Designing a minibinder for an RTX toxin-activating lysine-acyltransferase

This site on an RTX toxin-activating lysine-acyltransferase from Alphaproteobacteria poses a mixed chemical problem. It presents a cluster of positively charged arginines, a hydrophobic patch, several serines and stretches of exposed backbone. A binder that covers such a surface displaces water from polar and oily groups alike, and must offer each something in return.

The target sequence is: MHDNTNTNLEPGLDFTVLGESLALMAQCDLYRSRSIDQFGALVLPPMKLGQFRIWRRKGLAVALATWAYLDTDTEKAVLEDDTPLSPDEWSCGTNPVVMDLVAPFGDGFAASRDLVRTVFPGLAFKAVRRAADGRPRRVVQFAGLNADGQKVSRSSRIC

The starting minibinder, 87 residues long, is: MSVREEIEDQREDIEEVLDNPNMQSFEAEFIFQEIYDFAREEGYPELAELMKDFADVAAKTGSIQAAREYVRKNRRRLDELLDEAEA

In silico complex, binder last:
Amino acid sequence: MHDNTNTNLEPGLDFTVLGESLALMAQCDLYRSRSIDQFGALVLPPMKLGQFRIWRRKGLAVALATWAYLDTDTEKAVLEDDTPLSPDEWSCGTNPVVMDLVAPFGDGFAASRDLVRTVFPGLAFKAVRRAADGRPRRVVQFAGLNADGQKVSRSSRIC
Amino acid sequence: MSVREEIEDQREDIEEVLDNPNMQSFEAEFIFQEIYDFAREEGYPELAELMKDFADVAAKTGSIQAAREYVRKNRRRLDELLDEAEA
């Protein structure tokens, strides 16, 4: 009789998800040269908090998002100064920021729409678009409201 | 921002799509959609149509390489339309 031992895995850390995240990031130039320490800093805190999502097609991971809920000062430091988050900062406030959206096979727009609809319903959230050197170039706001009260997504220069 | 300044910004964004090794196809799609919205608002229907075509290629293929190829194939027309909008 076989031992069925591992049905009580702790929430927030899943080794399959960790492996899928690594595999996705390895496909992208922005992430593939990162050290193990840097990879851990990007994925472990949000995974422990459940502030991540993996999208799969036919059982294969195709996209990953991680996000934080930041206070105003921390949000500004991340978006404008590229200040890394400490583990304690990933849920220090209420402003949603998607820290990484990794979609090397073309699933990123569908993932971002899913974030708008199911993770952040009724909220705007922000992310950065990065230049070739990896530094923030634009802040992208998803599902913000225009003057007519309609949801729009827009980017702006970082000044 | 003036129309001229917006067009200069859009040229920079197109160059980023073509040359930035960190560019993912969904980011290119977002850039094309932003230029599409500008073009519709400001009354540049041929530019809007081209941006819709660029966004559709990025969406349907999911490939930054395919999106880049299509932009390059249409680069002369793109530059002409941007020049006309800037004038």
């Amino acid at each position: 009789m076989h031992d069925n031992t591992n049905t009580n895995l702790e929430p927030g850390l899943d080794f399959t998800v960790l492996g899928e995240s690594l595999a996705l990031m390895a496909q992208c130039d922005l992430y593939r040269s990162r050290s193990i320490d840097q990879f851990g800093a990007l994925v472990l805190p949000p995974m422990k908090l459940g502030q991540f999502r993996i999208w799969r097609r036919k059982g294969l991971a195709v996209a990953l998002a991680t996000w934080a809920y930041l206070d105003t000062d921390t949000e500004k430091a991340v978006l404008e100064d590229d200040t890394p988050l400490s583990p304690d900062e990933w849920s220090c406030g209420t402003n949603p920021v998607v820290m990484d959206l990794v979609a090397p096979f073309g699933d990123g727009f569908a993932a971002s729409r899913d974030l708008v609809r199911t993770v952040f319903p009724g909220l705007a959230f922000k992310a950065v678009r990065r230049a070739a050197d990896g530094r923030p170039r634009r802040v992208v706001q998803f599902a913000g409201l225009n003057a007519d009260g309609q949801k729009v997504s827009r980017s702006s220069r970082i000044c | 921002m003036s129309v001229r300044e917006e067009i200069e910004d859009q040229r920079e964004d197109i160059e980023e799509v073509l040359d930035n090794p960190n560019m993912q196809s969904f980011e290119a799609e977002f850039i094309f959609q932003e230029i599409y919205d500008f073009a519709r608002e400001e009354g540049y229907p041929e530019l809007a149509e081209l941006m819709k075509d660029f966004a559709d290629v990025a969406a349907k293929t999911g490939s930054i390489q395919a999106a880049r190829e299509y932009v390059r194939k249409n680069r002369r027309r793109l530059d002409e339309l941007l020049d006309e909008a800037e004038a």

The binder meets the site with its first helix, its second helix and the loop between them. Each candidate makes one substitution in the running best. Every structure and binding effect described here is computed rather than measured.

1. True or false: D9M weakens the binder's hold on the target? False, it is predicted to bind more strongly. In the first helix, binder D9 forms salt bridges with target R138 and R157. Methionine gives up the charge but lies against both arginines and also reaches target S155 and S156. Arginine has a hydrocarbon stem as well as a charged tip, so the broader contact plausibly outweighs the lost bridges. D9M joins the running best.

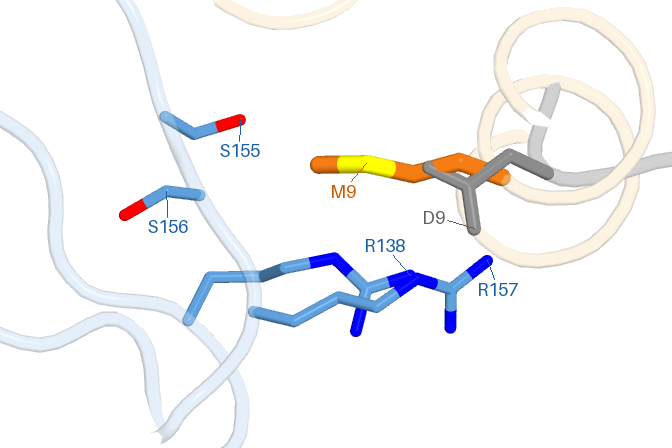
D9M beside target R138, S155, S156 and R157, with the old side chain in gray, the new one in orange and target residues in blue. Here and below, any dashes link polar atoms that lie close in one sampled model; the text goes by what most predictions agree on, which may be fewer bonds.

2. What does E16M do to binding? It greatly weakens predicted binding. Binder E16, further along the first helix, pairs its negative charge with target R129 and R137. Methionine still touches both but cannot form salt bridges, and the binder's loop loses hydrogen bonds to the backbone of target A131 and A132. Here, contact alone seems a poor replacement for charge, and E16 stays.

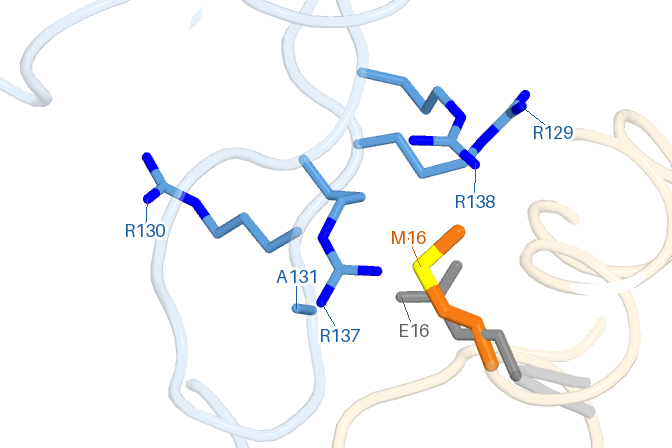
E16M with target R129, R130, A131, R137 and R138.

3. Verdict on M9A? Strongly detrimental, by prediction. Binder M9 spans target R138, S155, S156 and R157, whereas alanine's methyl group only grazes R157. No other contacts change, which suggests that a neutral side chain here needs enough reach to meet the surface. The running best keeps methionine.

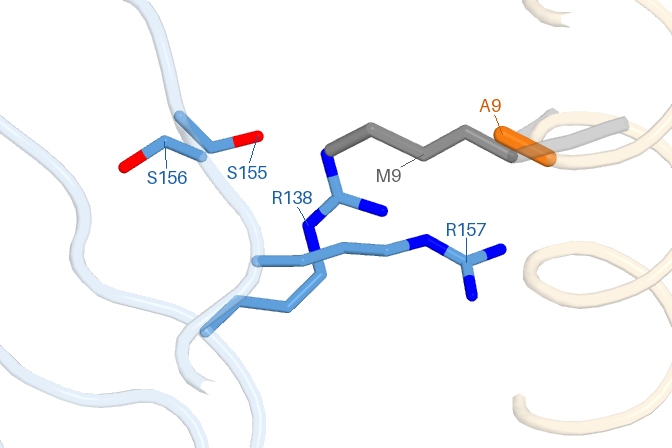
M9A with target R138, S155, S156 and R157.

4. How would E34L change the interaction with the target? It is expected to weaken it considerably. Binder E34, in the second helix, rests against target R154 and S155 and hydrogen bonds to both the side chain and backbone of that serine. Leucine still meets S155 but has no oxygen to accept those bonds, a likely cause of the drop. Binder M9 also loses touch with target S155 and S156. E34 is retained.

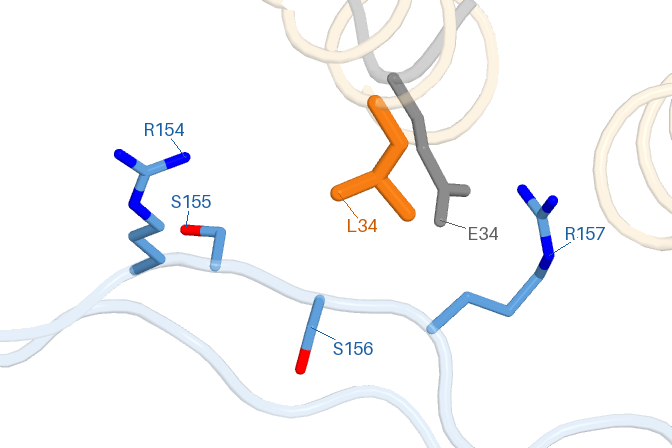
E34L with target R154, S155, S156 and R157.

5. Does E5L do anything to binding at all? Not really, it is predicted to be neutral. Whether glutamate or leucine, this first-helix position only brushes target R157, so it is probably too peripheral for its chemistry to matter. Binder F30 exchanges some neighbours elsewhere without a net effect, and the substitution is not carried forward.

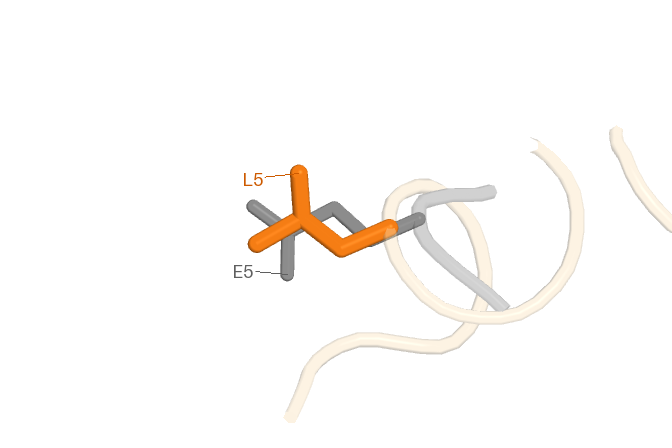
E5L, with no target residue near enough to be drawn.

6. What is the expected affinity change for the N20M variant? A large decrease. In the binder's loop, N20 hydrogen bonds to the backbone of target R130 and A132. Methionine preserves contact with target A131 and A132 but loses those bonds, and binder N22 loses its own to target L30 and A131. The small amide appears to support a wider network, and it stays.

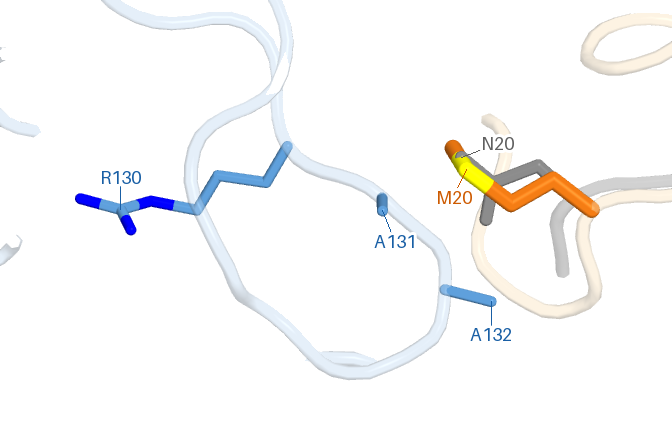
N20M with target R130, A131 and A132.

7. True or false: M23W makes this a weaker binder? True, predicted binding falls. Binder loop residue M23 hardly reaches target R129, while tryptophan settles against it and hydrogen bonds to the backbone of target R130. However, binder D13 and E16 lose their salt bridges to R129, although D13 gains one to target R137. The bulky ring may disturb better interactions than it adds, so M23 remains.

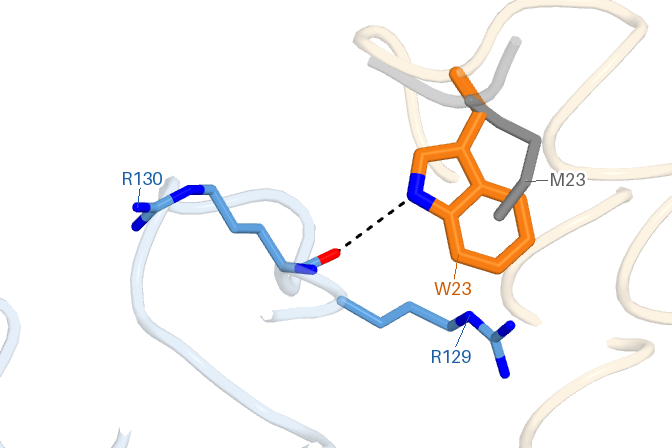
M23W with target R129 and R130.

8. What does E12R do to binding? It sharply weakens modelled binding. Binder E12, in the first helix, forms salt bridges with target R137, R138 and R157. Arginine removes them and puts a positive charge close to R137. Trading attraction for repulsion is the likely explanation, and a new bridge from binder D13 to target R157 does not make up for it. E12 stays.

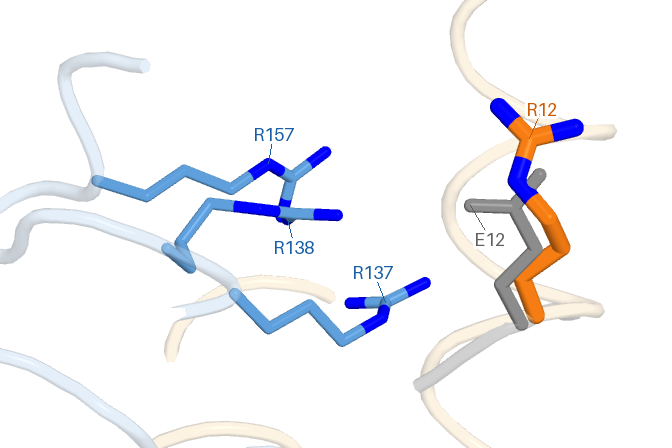
E12R with target R137, R138 and R157.

9. Verdict on F26R? Predicted to be highly detrimental. Early in the second helix, binder F26 nestles among target L101, A103, G108 and F109. The arginine variant cannot be placed reliably on the target, so its contacts are unknown, but a charged group would probably find little to replace its surrounding water in this nonpolar spot. F26 is kept.

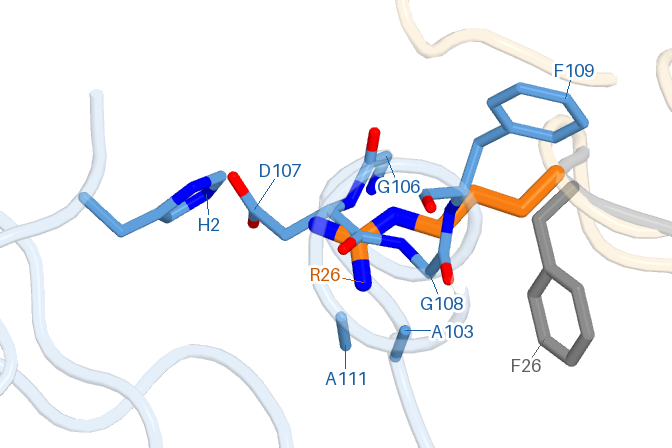
F26R laid onto the earlier design's pose, with target residues including A103, G108 and F109.

10. How would E29I change the interaction with the target? It would weaken it greatly, according to the prediction. Binder E29, in the second helix, leans on target F109, so a hydrophobic replacement might seem suitable. Yet the variant yields no dependable bound structure, leaving no contacts to explain the loss. The running best is unchanged.

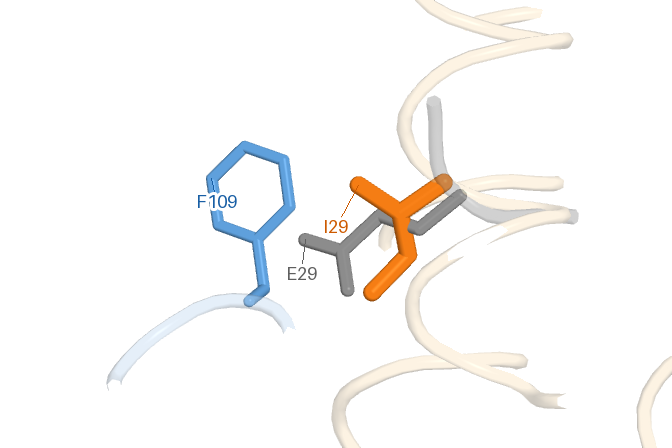
E29I laid onto the earlier design's pose, beside target F109.

11. Does M23D do anything to binding at all? Yes, it is predicted to weaken it substantially. An acid near arginines sounds promising, but aspartate only skims target R129 and R130, much as methionine skims R129, and forms no salt bridge. Binder M9 and N20 shed some contacts, though these shifts do not clearly explain so large a loss. M23 stays.

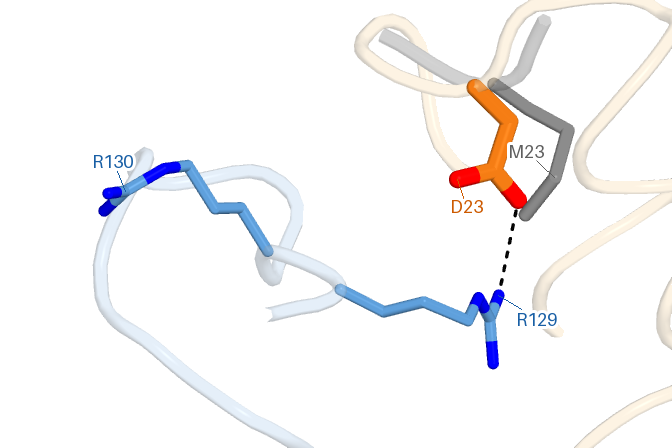
M23D with target R129 and R130.

12. What is the expected affinity change for the F30Y variant? An increase. In the second helix, binder F30 sits against target V140, F142, S153 and R154. Tyrosine keeps F142, trades the others for target F109 and S112, and hydrogen bonds to S112. Binder Q33 now meets target F109, and binder E34 gains a hydrogen bond to target S153. The benefit plausibly comes from giving the ring a polar anchor while preserving aromatic contact. F30Y joins D9M in the running best.

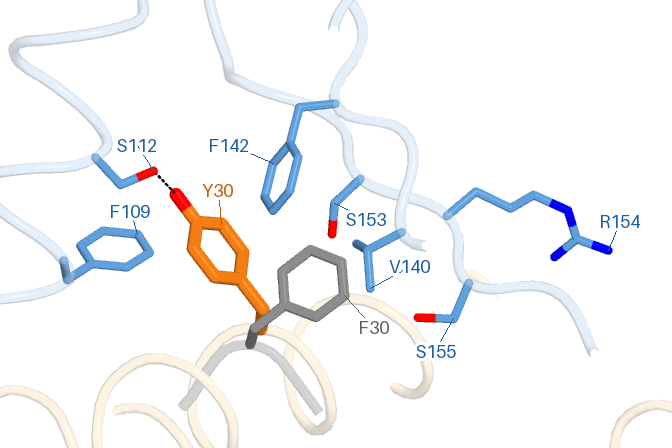
F30Y with target residues including F109, S112, V140, F142 and S153.

13. True or false: E16I weakens binding to the target? True, and the predicted loss is large. Binder E16 makes salt bridges with target R129 and R137, which isoleucine cannot do. The variant's placement is too uncertain to describe, but the result echoes E16M and suggests that this position needs its charge. E16 is kept again.

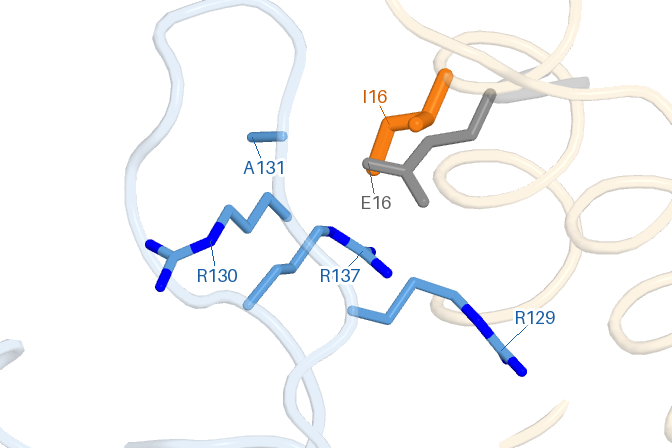
E16I laid onto the earlier design's pose, with target R129, R130, A131 and R137.

14. What does E29G do to binding? Nothing notable, as predicted binding holds steady. Glycine nearly loses contact with target F109, and binder Q33 lets go of it, but binder A58 now meets that ring, perhaps compensating. Since glutamate appears dispensable, the earlier E29I result may reflect trouble accommodating a branched side chain, although that candidate lacks Y30. The running best keeps E29.

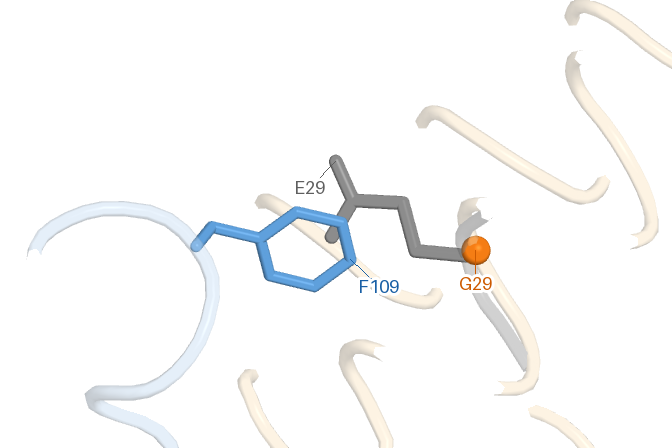
E29G beside target F109.

15. Verdict on M9Y? Neutral, as modelled. Like methionine, tyrosine lies against target R138, S156 and R157, and it adds hydrogen bonds to target R138, S155 and the backbone of S155 and S156. Among other shifts, binder E16 loses its bridge to target R129 and binder E34 its hydrogen bond to target S153. Gains and losses may cancel, and M9 stays.

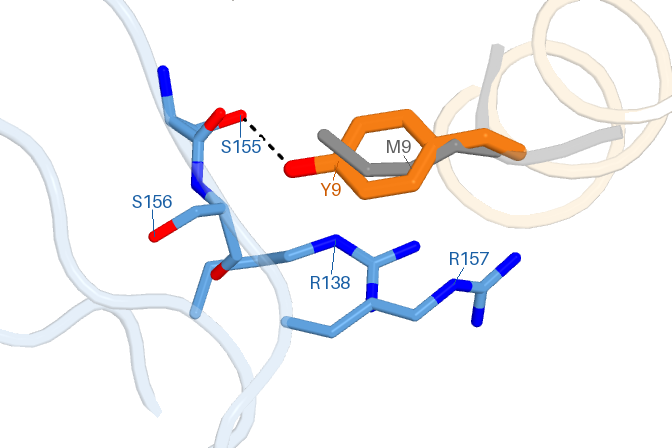
M9Y with target R138, S155, S156 and R157.

16. How would F26I change the interaction with the target? It is predicted to weaken it severely. In the running best, binder F26 contacts target L101, G108 and F109. Isoleucine is also hydrophobic, yet no trustworthy complex emerges. Taken with F26R, this suggests that the site needs the size and flat shape of the ring as well as its oiliness. F26 remains.

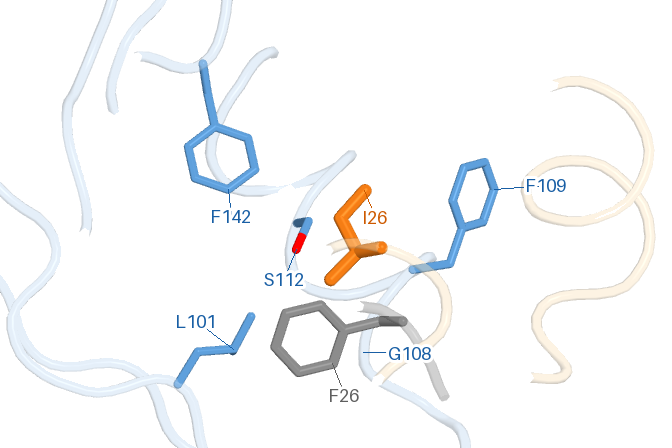
F26I laid onto the earlier design's pose, with target L101, G108, F109, S112 and F142.

17. Does Q24L do anything to binding at all? Yes, computed binding becomes far weaker. Binder loop residue Q24 hydrogen bonds to the backbone of target L101 and A103. Those residues are hydrophobic, but their backbone is polar, and leucine's side chain cannot pair with it. That probably accounts for the loss, though the variant's bound arrangement is unresolved. Q24 is retained.

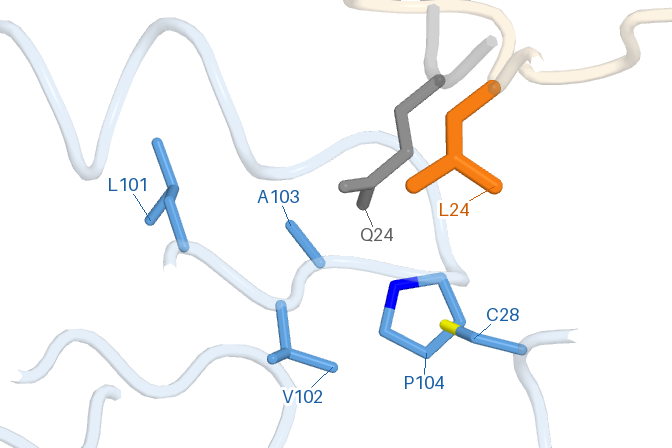
Q24L laid onto the earlier design's pose, with target residues including L101, V102, A103 and P104.

The best design overall carries D9M and F30Y, and is predicted to bind far better than the start, with a confidently modelled interface.

Its sequence is: MSVREEIEMQREDIEEVLDNPNMQSFEAEYIFQEIYDFAREEGYPELAELMKDFADVAAKTGSIQAAREYVRKNRRRLDELLDEAEA

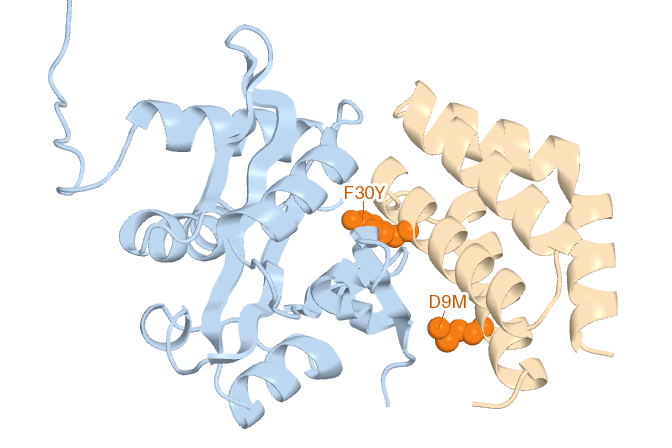
The whole final complex, with the target in pale blue, the binder in pale orange and the substituted side chains M9 and Y30 as orange spheres.

Along the binder's first helix, the predictions favor acids at positions 12 and 16, facing target R129, R137, R138 and R157. Binder D13 shares in this network but is not itself varied. Position 9 does best with a long, uncharged side chain, with methionine and tyrosine faring about equally.

In the binder's loop, the predictions favor the amides N20 and Q24, which hydrogen bond to the target's backbone. On the second helix they favor phenylalanine at 26 for the hydrophobic patch, tyrosine at 30 to engage target F109, S112 and F142, and glutamate at 34 to bond with target S153 and S155.

The predictions disfavor reversing the charge at binder position 12, shrinking 9, removing the ring at 26, and placing isoleucine at 29 or tryptophan or aspartate at 23. Most consistently, they disfavor hydrophobic replacements at 16, 20, 24 and 34, where a polar side chain already has a partner on the target.